The target is a toxin from Chloroflexota.

Target sequence: MEGFSEEELRRQILIFLKDFKELMGQGYYFVKEHHKNVQTLKNLGITSRIRDEIILSVAMEDYSSGPNPDEYHPGYYWIFGKNIDSNEIYIKLKIVTYNNGNDRAVCYSFHLSEYPLNYPLRR

Starting nanobody, numbered sequentially along the chain: EVQLVESGGGLVQPGRSLTLSCAASGFTVSSYVMGWYRQAPGKQRELVAAIGPPFIMYADSVKGRFTISRDNAKNSIYLQMNSLRPEDTALYYCAASRNFRTPEYWGQGTQVTVSS

Backbone model:
Amino acid sequence: MEGFSEEELRRQILIFLKDFKELMGQGYYFVKEHHKNVQTLKNLGITSRIRDEIILSVAMEDYSSGPNPDEYHPGYYWIFGKNIDSNEIYIKLKIVTYNNGNDRAVCYSFHLSEYPLNYPLRR
Amino acid sequence: EVQLVESGGGLVQPGRSLTLSCAASGFTVSSYVMGWYRQAPGKQRELVAAIGPPFIMYADSVKGRFTISRDNAKNSIYLQMNSLRPEDTALYYCAASRNFRTPEYWGQGTQVTVSS
């Protein structure tokens, strides 16, 4: 994303995470049931509840990339990474606004990363 | 009441230029992530360009040919479309969101047709 100062990028990440987690707490939250997402829970030996707790723990230092325009639908997604038992997990999140103005937090991806992720805001 | 009104679409030959305009009311464009989207028949609506504080982004297919801009005094955004190609044919929408999320507000669209 060209044109962002690091300060403005950090501000936008904080806004996104705050809004995403607020929606999760209100129950306006989905995880896509893709094969990789389901298989990852099995491979890690964790429940969907634990997955959601991990997502709630996502912080600034976990940022990898975004805002990224969605290729298939309007809006933007954000990529974060988490290490769980020496597994690097690719986490792709988006806030979706429906026609009636209702927002939903959507986790598109929670699965093993195919390549090492970059964490540009880590020291 | 929020409104977004696009104008400037039309029929043009390949290689020519068009400028689209989007006039906003009910909010300040500098406070929003503003974008141009397009939708061709049978295709999904896709982002063309977005502008906000202090960033600009473009779809790869339009980079170097299209320029998004903002005029705060007129509360408007523009899309300068140069070197138009037949694959740029679409209904072009102005869109607004408070943050990087699915846009909350949409215009009615303005048709751009690029045909020899």
């Amino acid at each position: 994303m060209e044109g962002f100062s690091e300060e403005e990028l950090r501000r936008q990440i904080l806004i996104f995470l705050k809004d995403f987690k607020e929606l999760m707490g209100q129950g306006y939250y989905f995880v896509k049931e893709h094969h990789k997402n389901v298989q990852t829970l099995k491979n890690l030996g964790i429940t969907s509840r634990i997955r959601d707790e991990i997502i709630l723990s996502v912080a600034m230092e976990d940022y990898s990339s975004g805002p990224n325009p969605d290729e298939y639908h309007p809006g933007y997604y954000w990529i974060f990474g988490k290490n769980i038992d020496s597994n690097e997990i690719y986490i792709k999140l988006k806030i979706v606004t429906y026609n009636n103005g209702n927002d939903r937090a959507v986790c598109y991806s929670f699965h093993l990363s195919e390549y090492p992720l970059n964490y540009p805001l880590r020291r | 009441e929020v409104q977004l009104v696009e104008s400037g679409g039309g029929l043009v030959q390949p290689g020519r230029s068009l400028t689209l305009s989007c006039a906003a009311s009910g909010f300040t464009v500098s406070s929003y992530v503003m974008g141009w989207y397009r939708q061709a028949p049978g295709k999904q609506r896709e982002l063309v360009a977005a502008i906000g504080p202090p960033f600009i982004m473009y779809a790869d297919s339009v980079k170097g040919r299209f320029t998004i801009s903002r005029d705060n005094a007129k509360n408007s955004i523009y899309l300068q479309m140069n070197s138009l190609r037949p694959e740029d044919t679409a209904l072009y929408y102005c869109a607004a969101s408070r943050n990087f999320r699915t846009p909350e507000y949409w215009g009615q669209g303005t048709q751009v047709t690029v045909s020899s």

All structures and binding outcomes here are predictions from modeled complexes, not measurements.

Assuming the binder acquires V33I+F55G+I56T, the complex is predicted to be more stable than the starting one. In the binder's CDR2 loop, Phe55 lay against target Gly3 and Phe4, whereas glycine only grazes Met1 and Glu2. Binder Thr56 and Pro54 gain backbone hydrogen bonds with target Glu2 and Phe4, respectively, while position 33 still just brushes target Tyr76. Removing the ring may let the backbones approach, though no mutation is isolated. This becomes the running best.

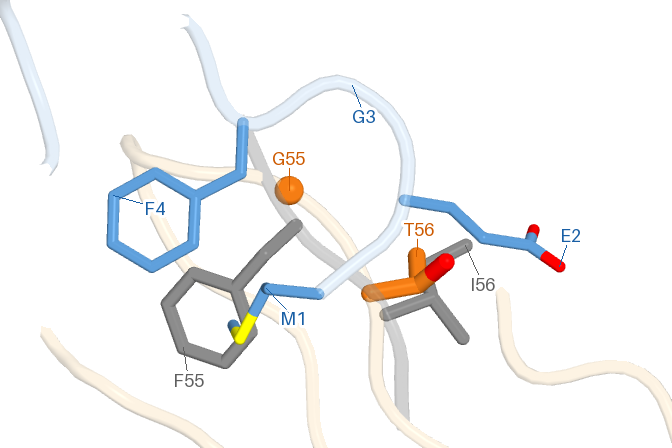
F55G+I56T beside target Met1 through Phe4, with old side chains gray, new ones orange and target residues blue. The close-ups each come from a single predicted structure, whose polar contacts are dashed; the text goes by what most predictions agree on, which may be fewer bonds.

In simulations, the T102S variant is predicted to bind more favorably than the running best. In CDR3, Thr102 touched target Val96 and Thr97 and hydrogen-bonded to the Pro74 backbone. Serine stays against Val96 but bonds to the backbones of Ile95 and Thr97. Shedding a methyl group while keeping the hydroxyl plausibly improves the fit along this target strand. Binder Tyr37 and Asn99 also gain hydrogen bonds to target Gly75 and Asp19, respectively. The mutation is carried forward.

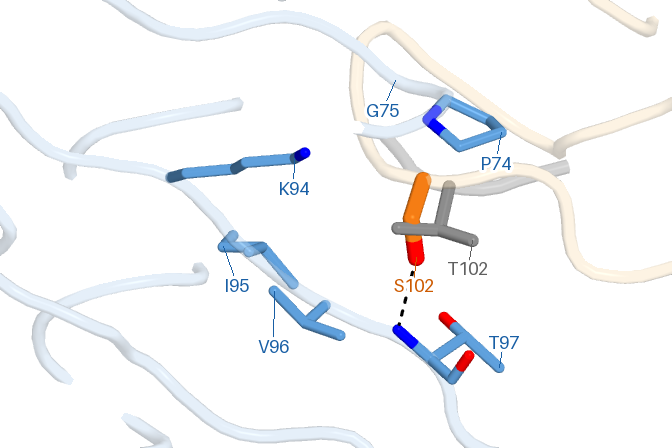
T102S beside target Pro74, Gly75 and Lys94 through Thr97.

Per the model, P54M+M57W+F100A probably impairs recognition severely. Binder Phe100 reached target Met1, Phe4, Gln12, Pro67, Tyr76 and Trp78; alanine loses Met1, Phe4 and Gln12. The binder shifts, with position 54 leaving the target helix for Pro67 and Pro69, and Trp57 meeting target Pro69 and Glu71. Lost aromatic packing may contribute, but the effects cannot be separated.

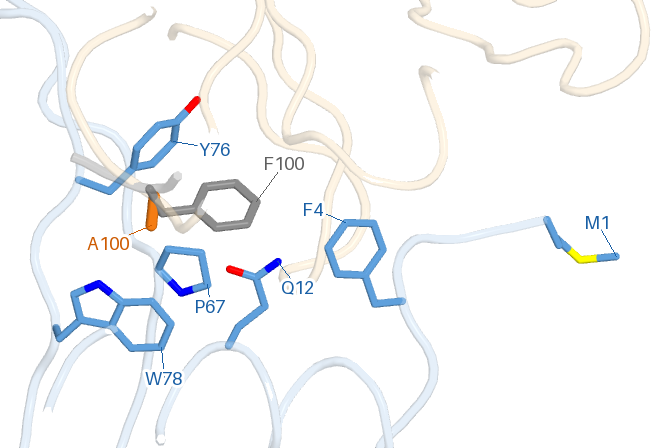
F100A among target Phe4, Gln12, Pro67, Tyr76 and Trp78.

With T56S+R101Y, the modeled binder appears to bind much less tightly. Binder Ser56 gains a backbone hydrogen bond with target Glu2, but replacing Arg101 removes a salt bridge to target Asp103. Tyrosine still contacts target Ile95 and hydrogen-bonds to Asp19, which may be a poor exchange for a charge pair.

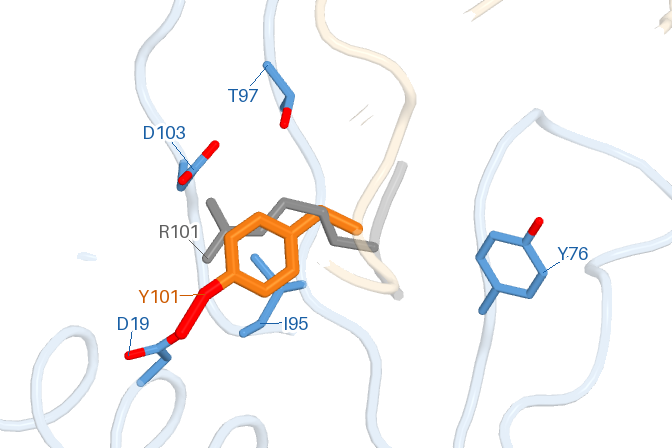
R101Y near target Asp19, Ile95 and Asp103.

Against the running best, I33L+R98E+F100M is predicted to be far worse. The model cannot place this binder reliably, so its contacts are unknown. Binder Arg98 paired with target Asp103, which glutamate could repel. The other mutations alter side chains that both rested on target Tyr76.

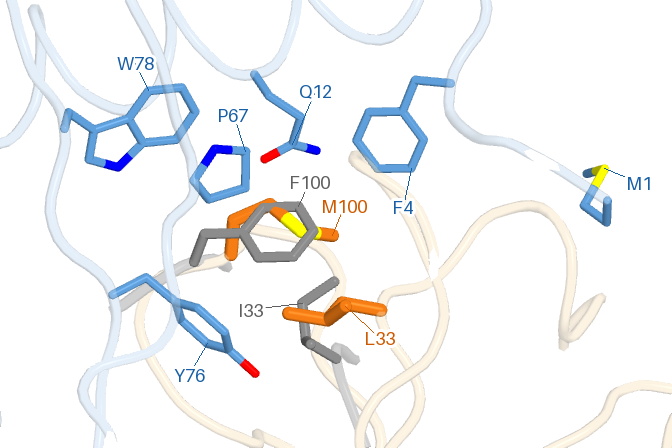
F100M+I33L with target Phe4, Pro67, Tyr76 and Trp78.

If the binder acquires R101W, the complex is expected to be far less stable. No dependable arrangement emerges. Tryptophan cannot reproduce arginine's salt bridge to target Asp103, and its rigid rings may fit poorly where a flexible chain lay along target Ile95.

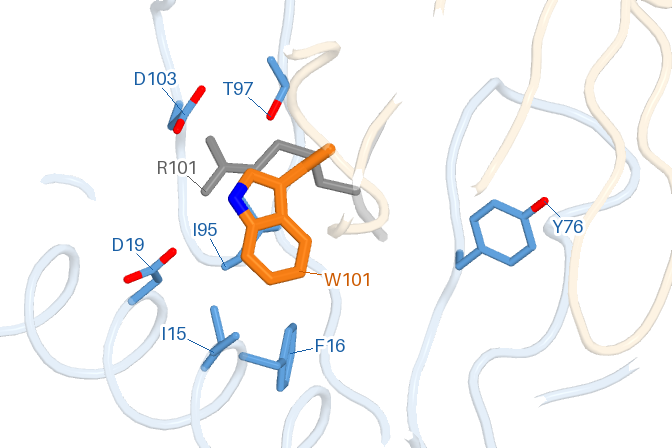
R101W with target Ile15, Phe16, Asp19, Ile95 and Asp103.

Simulated with the target, M57N+E104D is predicted to bind far less favorably than the running best. Its placement is uncertain. Binder Met57 nestled against target Met1, Pro69 and Tyr76, whereas Glu104 only skimmed target Thr97. A short, polar asparagine on that hydrophobic patch is the likelier problem, though neither mutation is tested alone.

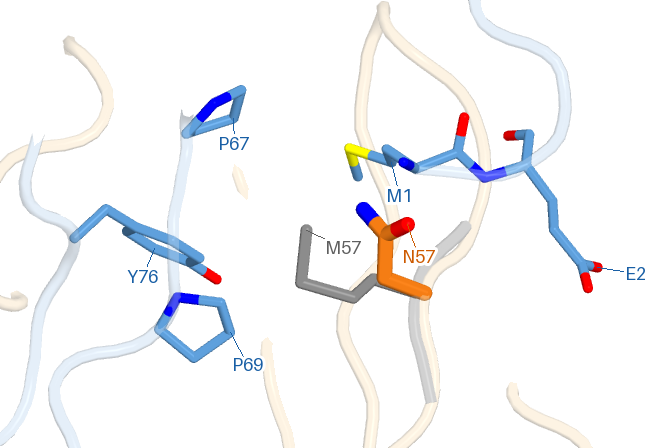
M57N overlaid on the earlier design's pose, near target Met1, Pro69 and Tyr76.

The model suggests that I33M+G55N greatly impairs recognition. Binder Met33 makes only glancing contact with target Tyr76, where isoleucine sat snugly. Asn55 gains contact with target Phe4, but binder Tyr37 and Asn99 lose their hydrogen bonds and Phe100 loses target Met1. A local gain can accompany losses across the interface.

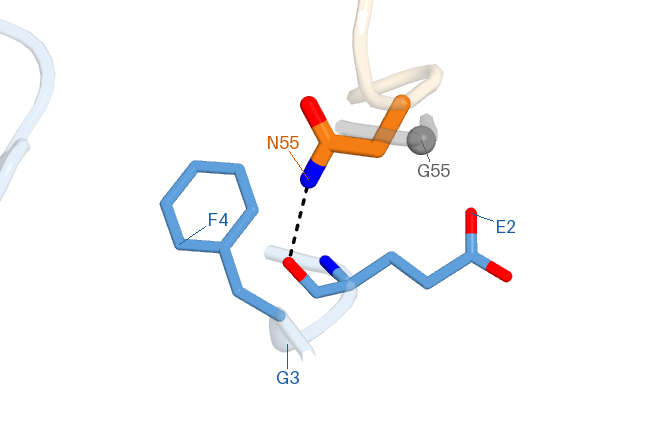
G55N beside target Glu2, Gly3 and Phe4.

With P54L+R98N+R101Y, predicted binding is much weaker. There is no trustworthy geometry to inspect, but both binder arginines that paired with target Asp103 are gone. So is binder Pro54, whose ring restrained CDR2 and met target Phe4, Glu8 and Gln12. Either loss could matter.

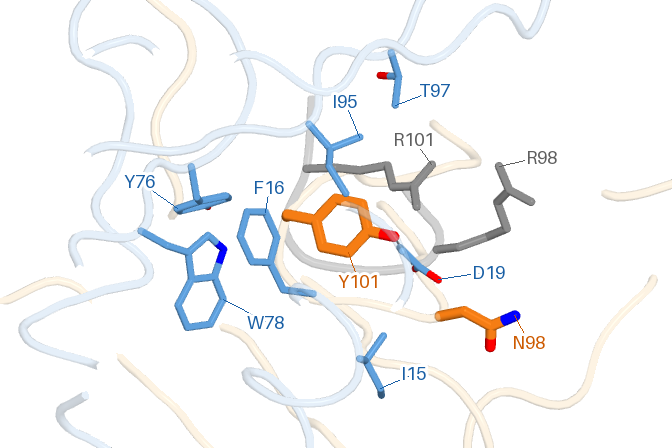
R101Y+R98N with target Ile15, Asp19, Ile95 and Thr97.

The computed comparison puts G55S+T56I+F100Y far below the running best. Binder Ser55 and Ile56 hardly reach the target's N-terminus. Tyr100 keeps target Gln12, Pro67, Tyr76 and Trp78 but loses Met1 and Phe4, and binder Ser102 loses its bond to target Thr97. The added hydroxyl may suit this largely nonpolar pocket poorly, although losing Gly55 could also be responsible.

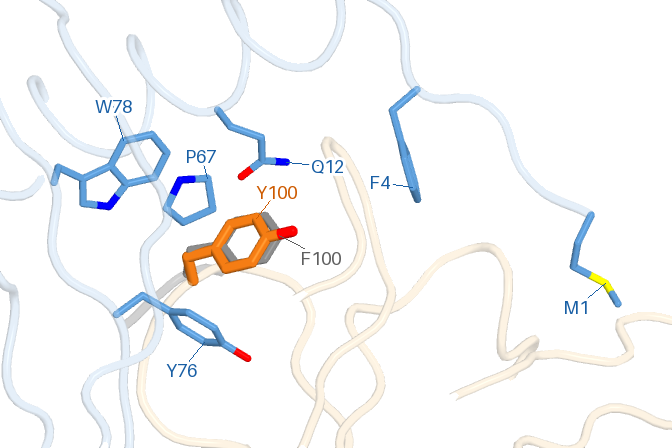
F100Y among target Met1, Phe4, Gln12, Tyr76 and Trp78.

Given R98G+R101F+S102T, the complex is predicted to be much less stable. The model finds no convincing placement. The design removes the binder's salt bridges to target Asp103 and restores the threonine already disfavored beside target Val96, so several penalties may combine.

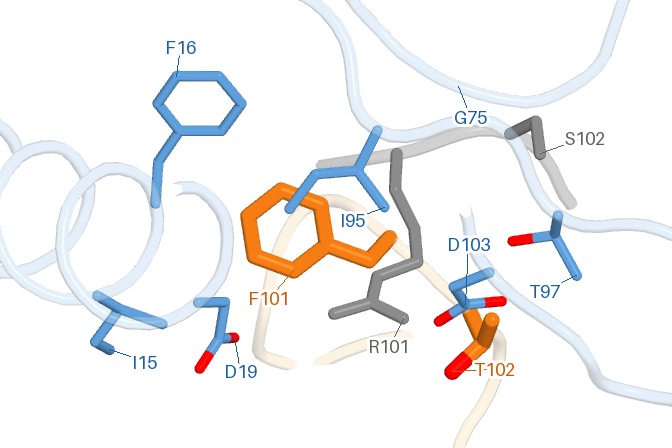
R101F+S102T with target Asp19, Ile95, Thr97 and Asp103.

From the simulations, G55I is expected to bind less favorably than the running best. Isoleucine settles against target Gly3 and Phe4, as the starting phenylalanine did, while binder Met57 and Phe100 lose target Met1 and Asn99 loses its hydrogen bond. This isolated change supports glycine at 55, perhaps because its small size and backbone freedom help the surrounding residues seat.

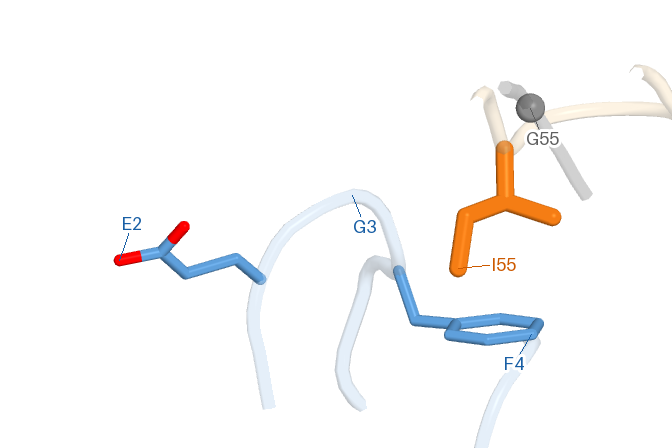
G55I beside target Glu2, Gly3 and Phe4.

According to the model, M57F+S102A probably harms recognition badly. The new contacts cannot be assigned. Alanine lacks the hydroxyl that binder Ser102 offered to the backbone of target Thr97, and phenylalanine may follow the surface of target Pro69 and Tyr76 less readily than flexible methionine.

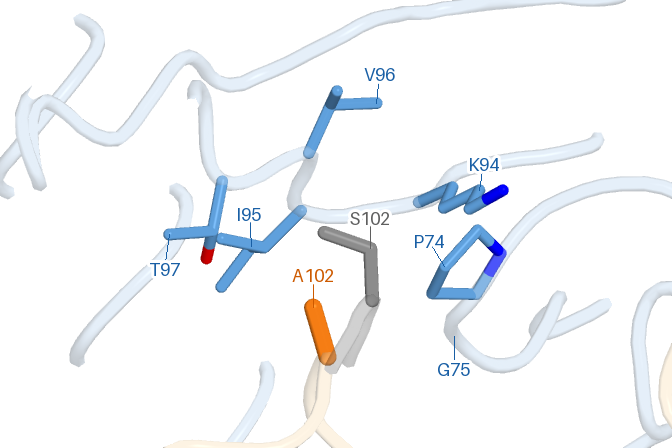
S102A with target Pro74, Ile95, Val96 and Thr97.

Carrying G55S+S102G, the modeled binder appears to bind far less tightly. Its position on the target is unresolved. Glycine at 102 removes the side chain that touched target Val96 and bonded to Thr97, and may loosen CDR3. Meanwhile, serine adds bulk at binder position 55, where glycine seems preferred.

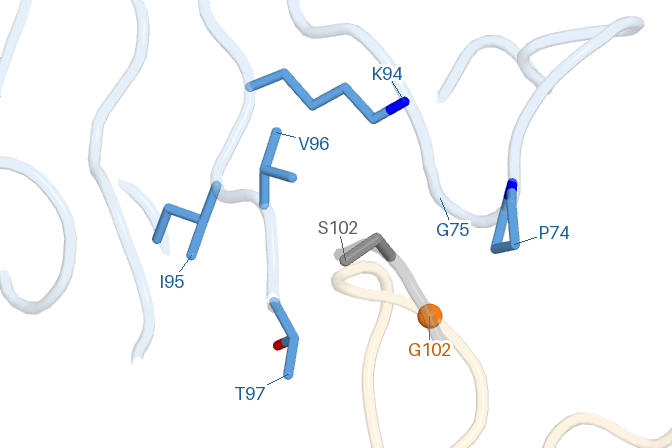
S102G alongside target Gly75 and Lys94 through Thr97.

Relative to the running best, F100E gives a far worse prediction. No reliable complex results, but the chemistry suggests why. Binder Phe100 sat among target Phe4, Pro67, Tyr76 and Trp78. Glutamate would give up that aromatic packing and have to shed water without a compensating positive side chain.

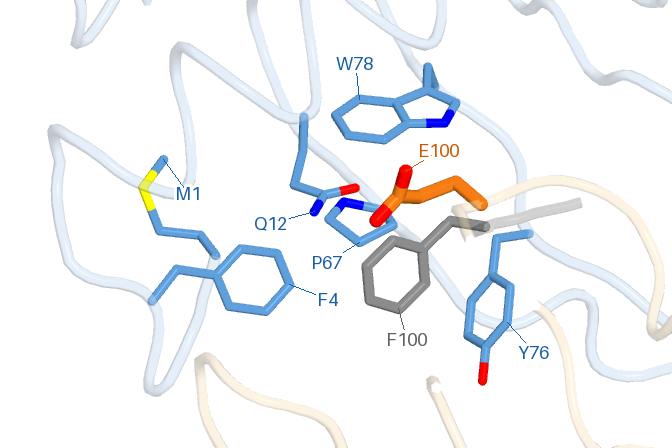
F100E with target Phe4, Pro67, Tyr76 and Trp78.

Should the binder acquire M57Y+R98N, the complex is expected to be far less stable. Binder Tyr57 retains target Met1 and Pro69 but loses Tyr76. Asn98 makes no lasting contact where arginine paired with target Asp103. New contacts from binder Arg101 and Ser102 apparently do not compensate.

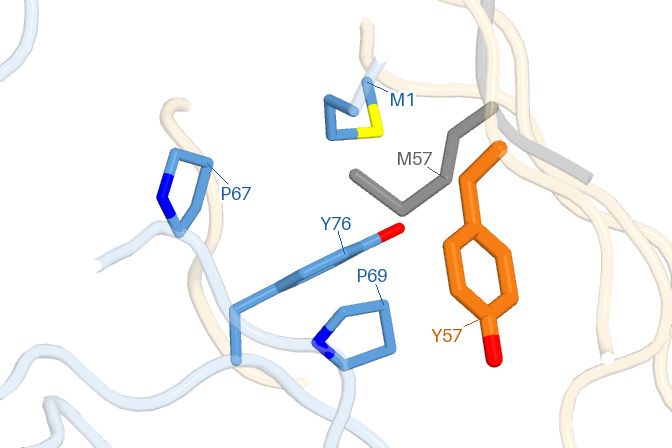
M57Y near target Met1, Pro67, Pro69 and Tyr76.

The R101Y variant is computed to bind far less favorably than the running best. Tyrosine again keeps target Ile95 and trades the Asp103 salt bridge for a hydrogen bond to Asp19, while binder Asn99 loses its own bond to that aspartate. This mutation alone could therefore account for the T56S+R101Y result. Together with R101W, it suggests that the site favors a flexible, positive side chain over an aromatic one.

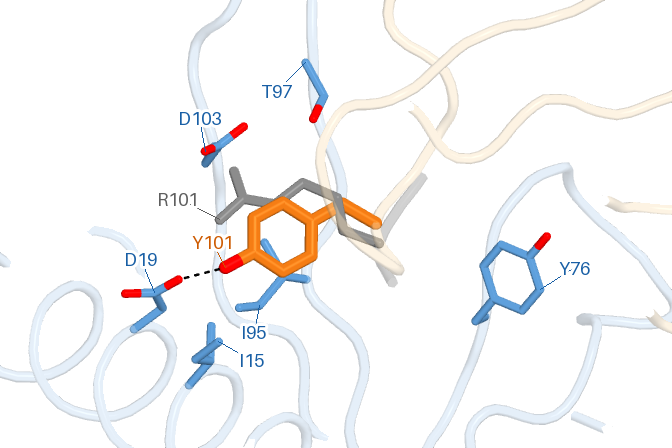
R101Y among target Ile15, Asp19, Ile95 and Asp103.

Per the model, I33A+T56I+M57F probably weakens recognition sharply. Binder Ala33 still meets target Tyr76, but Ile56 has no stable partner, and Phe57 keeps only target Pro69, losing Met1 and Tyr76. The whole binder shifts, and its Pro54 leaves target Glu8. A ring at 57 again accompanies lost Tyr76 contact there, although it is never tested alone.

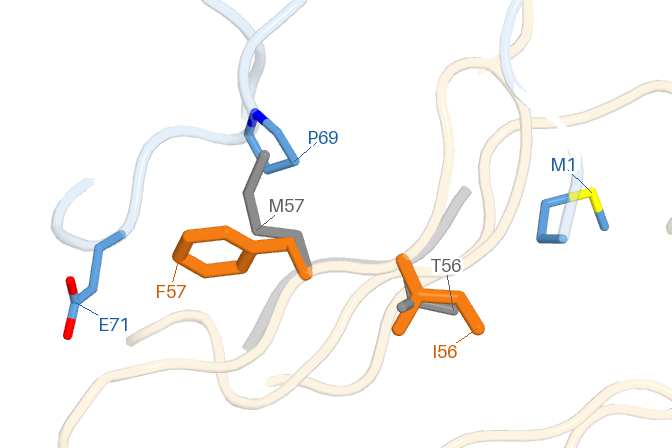
M57F+T56I near target Met1, Pro69 and Glu71, with the old binder overlaid on the new pose.

With T56I+F100W, the binder is predicted to bind more tightly. Trp100 preserves most of phenylalanine's contacts, losing target Phe4 but adding a hydrogen bond from its own backbone to target Trp78. Ile56 forms a backbone hydrogen bond with target Glu2, which threonine only brushed. Binder Pro53 and Pro54 gain contacts on the target helix, though Ile33 loses its packing against target Tyr76. The larger ring may fill the pocket better, but the credit belongs to the pair, and both are kept.

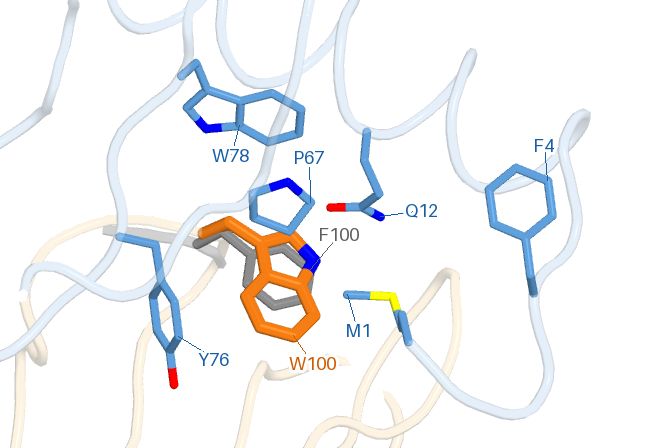
F100W among target Met1, Gln12, Pro67, Tyr76 and Trp78.

This last design is the best overall and is predicted to be far better than the start. It carries V33I+F55G+F100W+T102S, with position 56 back at its original isoleucine.

Final sequence: EVQLVESGGGLVQPGRSLTLSCAASGFTVSSYIMGWYRQAPGKQRELVAAIGPPGIMYADSVKGRFTISRDNAKNSIYLQMNSLRPEDTALYYCAASRNWRSPEYWGQGTQVTVSS

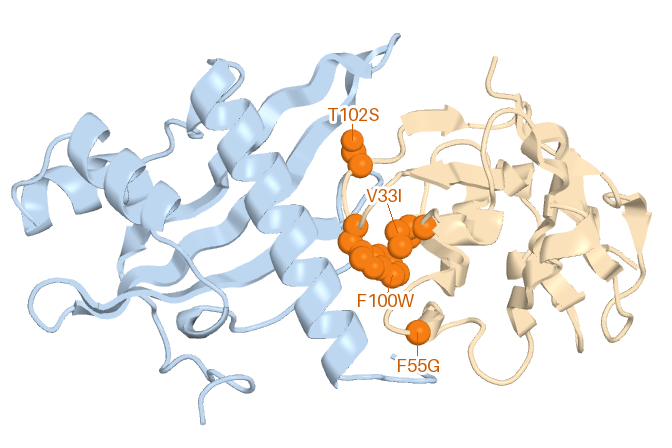
The final complex, with the target pale blue, the binder pale orange and side chains that differ from the start as orange spheres.

The predictions favor a binder anchored by CDR3. Position 100 calls for a large, mostly nonpolar aromatic against target Pro67, Tyr76 and Trp78, with tryptophan in the best design. Arginines at 98 and 101 pair with target Asp103, and Asn99 hydrogen-bonds to target Asp19. At 102, serine is preferred to threonine along the target strand from Ile95 to Thr97.

In CDR2, the favored combination is Pro54 against the target helix, glycine at 55, a backbone at 56 that can bond with target Glu2, and flexible Met57 over target Pro69 and Tyr76. The evidence for 54, 56 and 57, as for Ile33 in CDR1, comes only from combined mutations. Binder Tyr37, Pro103 and Trp106 surround target Pro74 but are never varied.

The predictions argue against bulk at 55, negative charge at 100 and aromatics at 101. Less directly, they also discourage replacing Met57 or Arg98, shrinking the side chain at 100, or removing the hydroxyl at 102.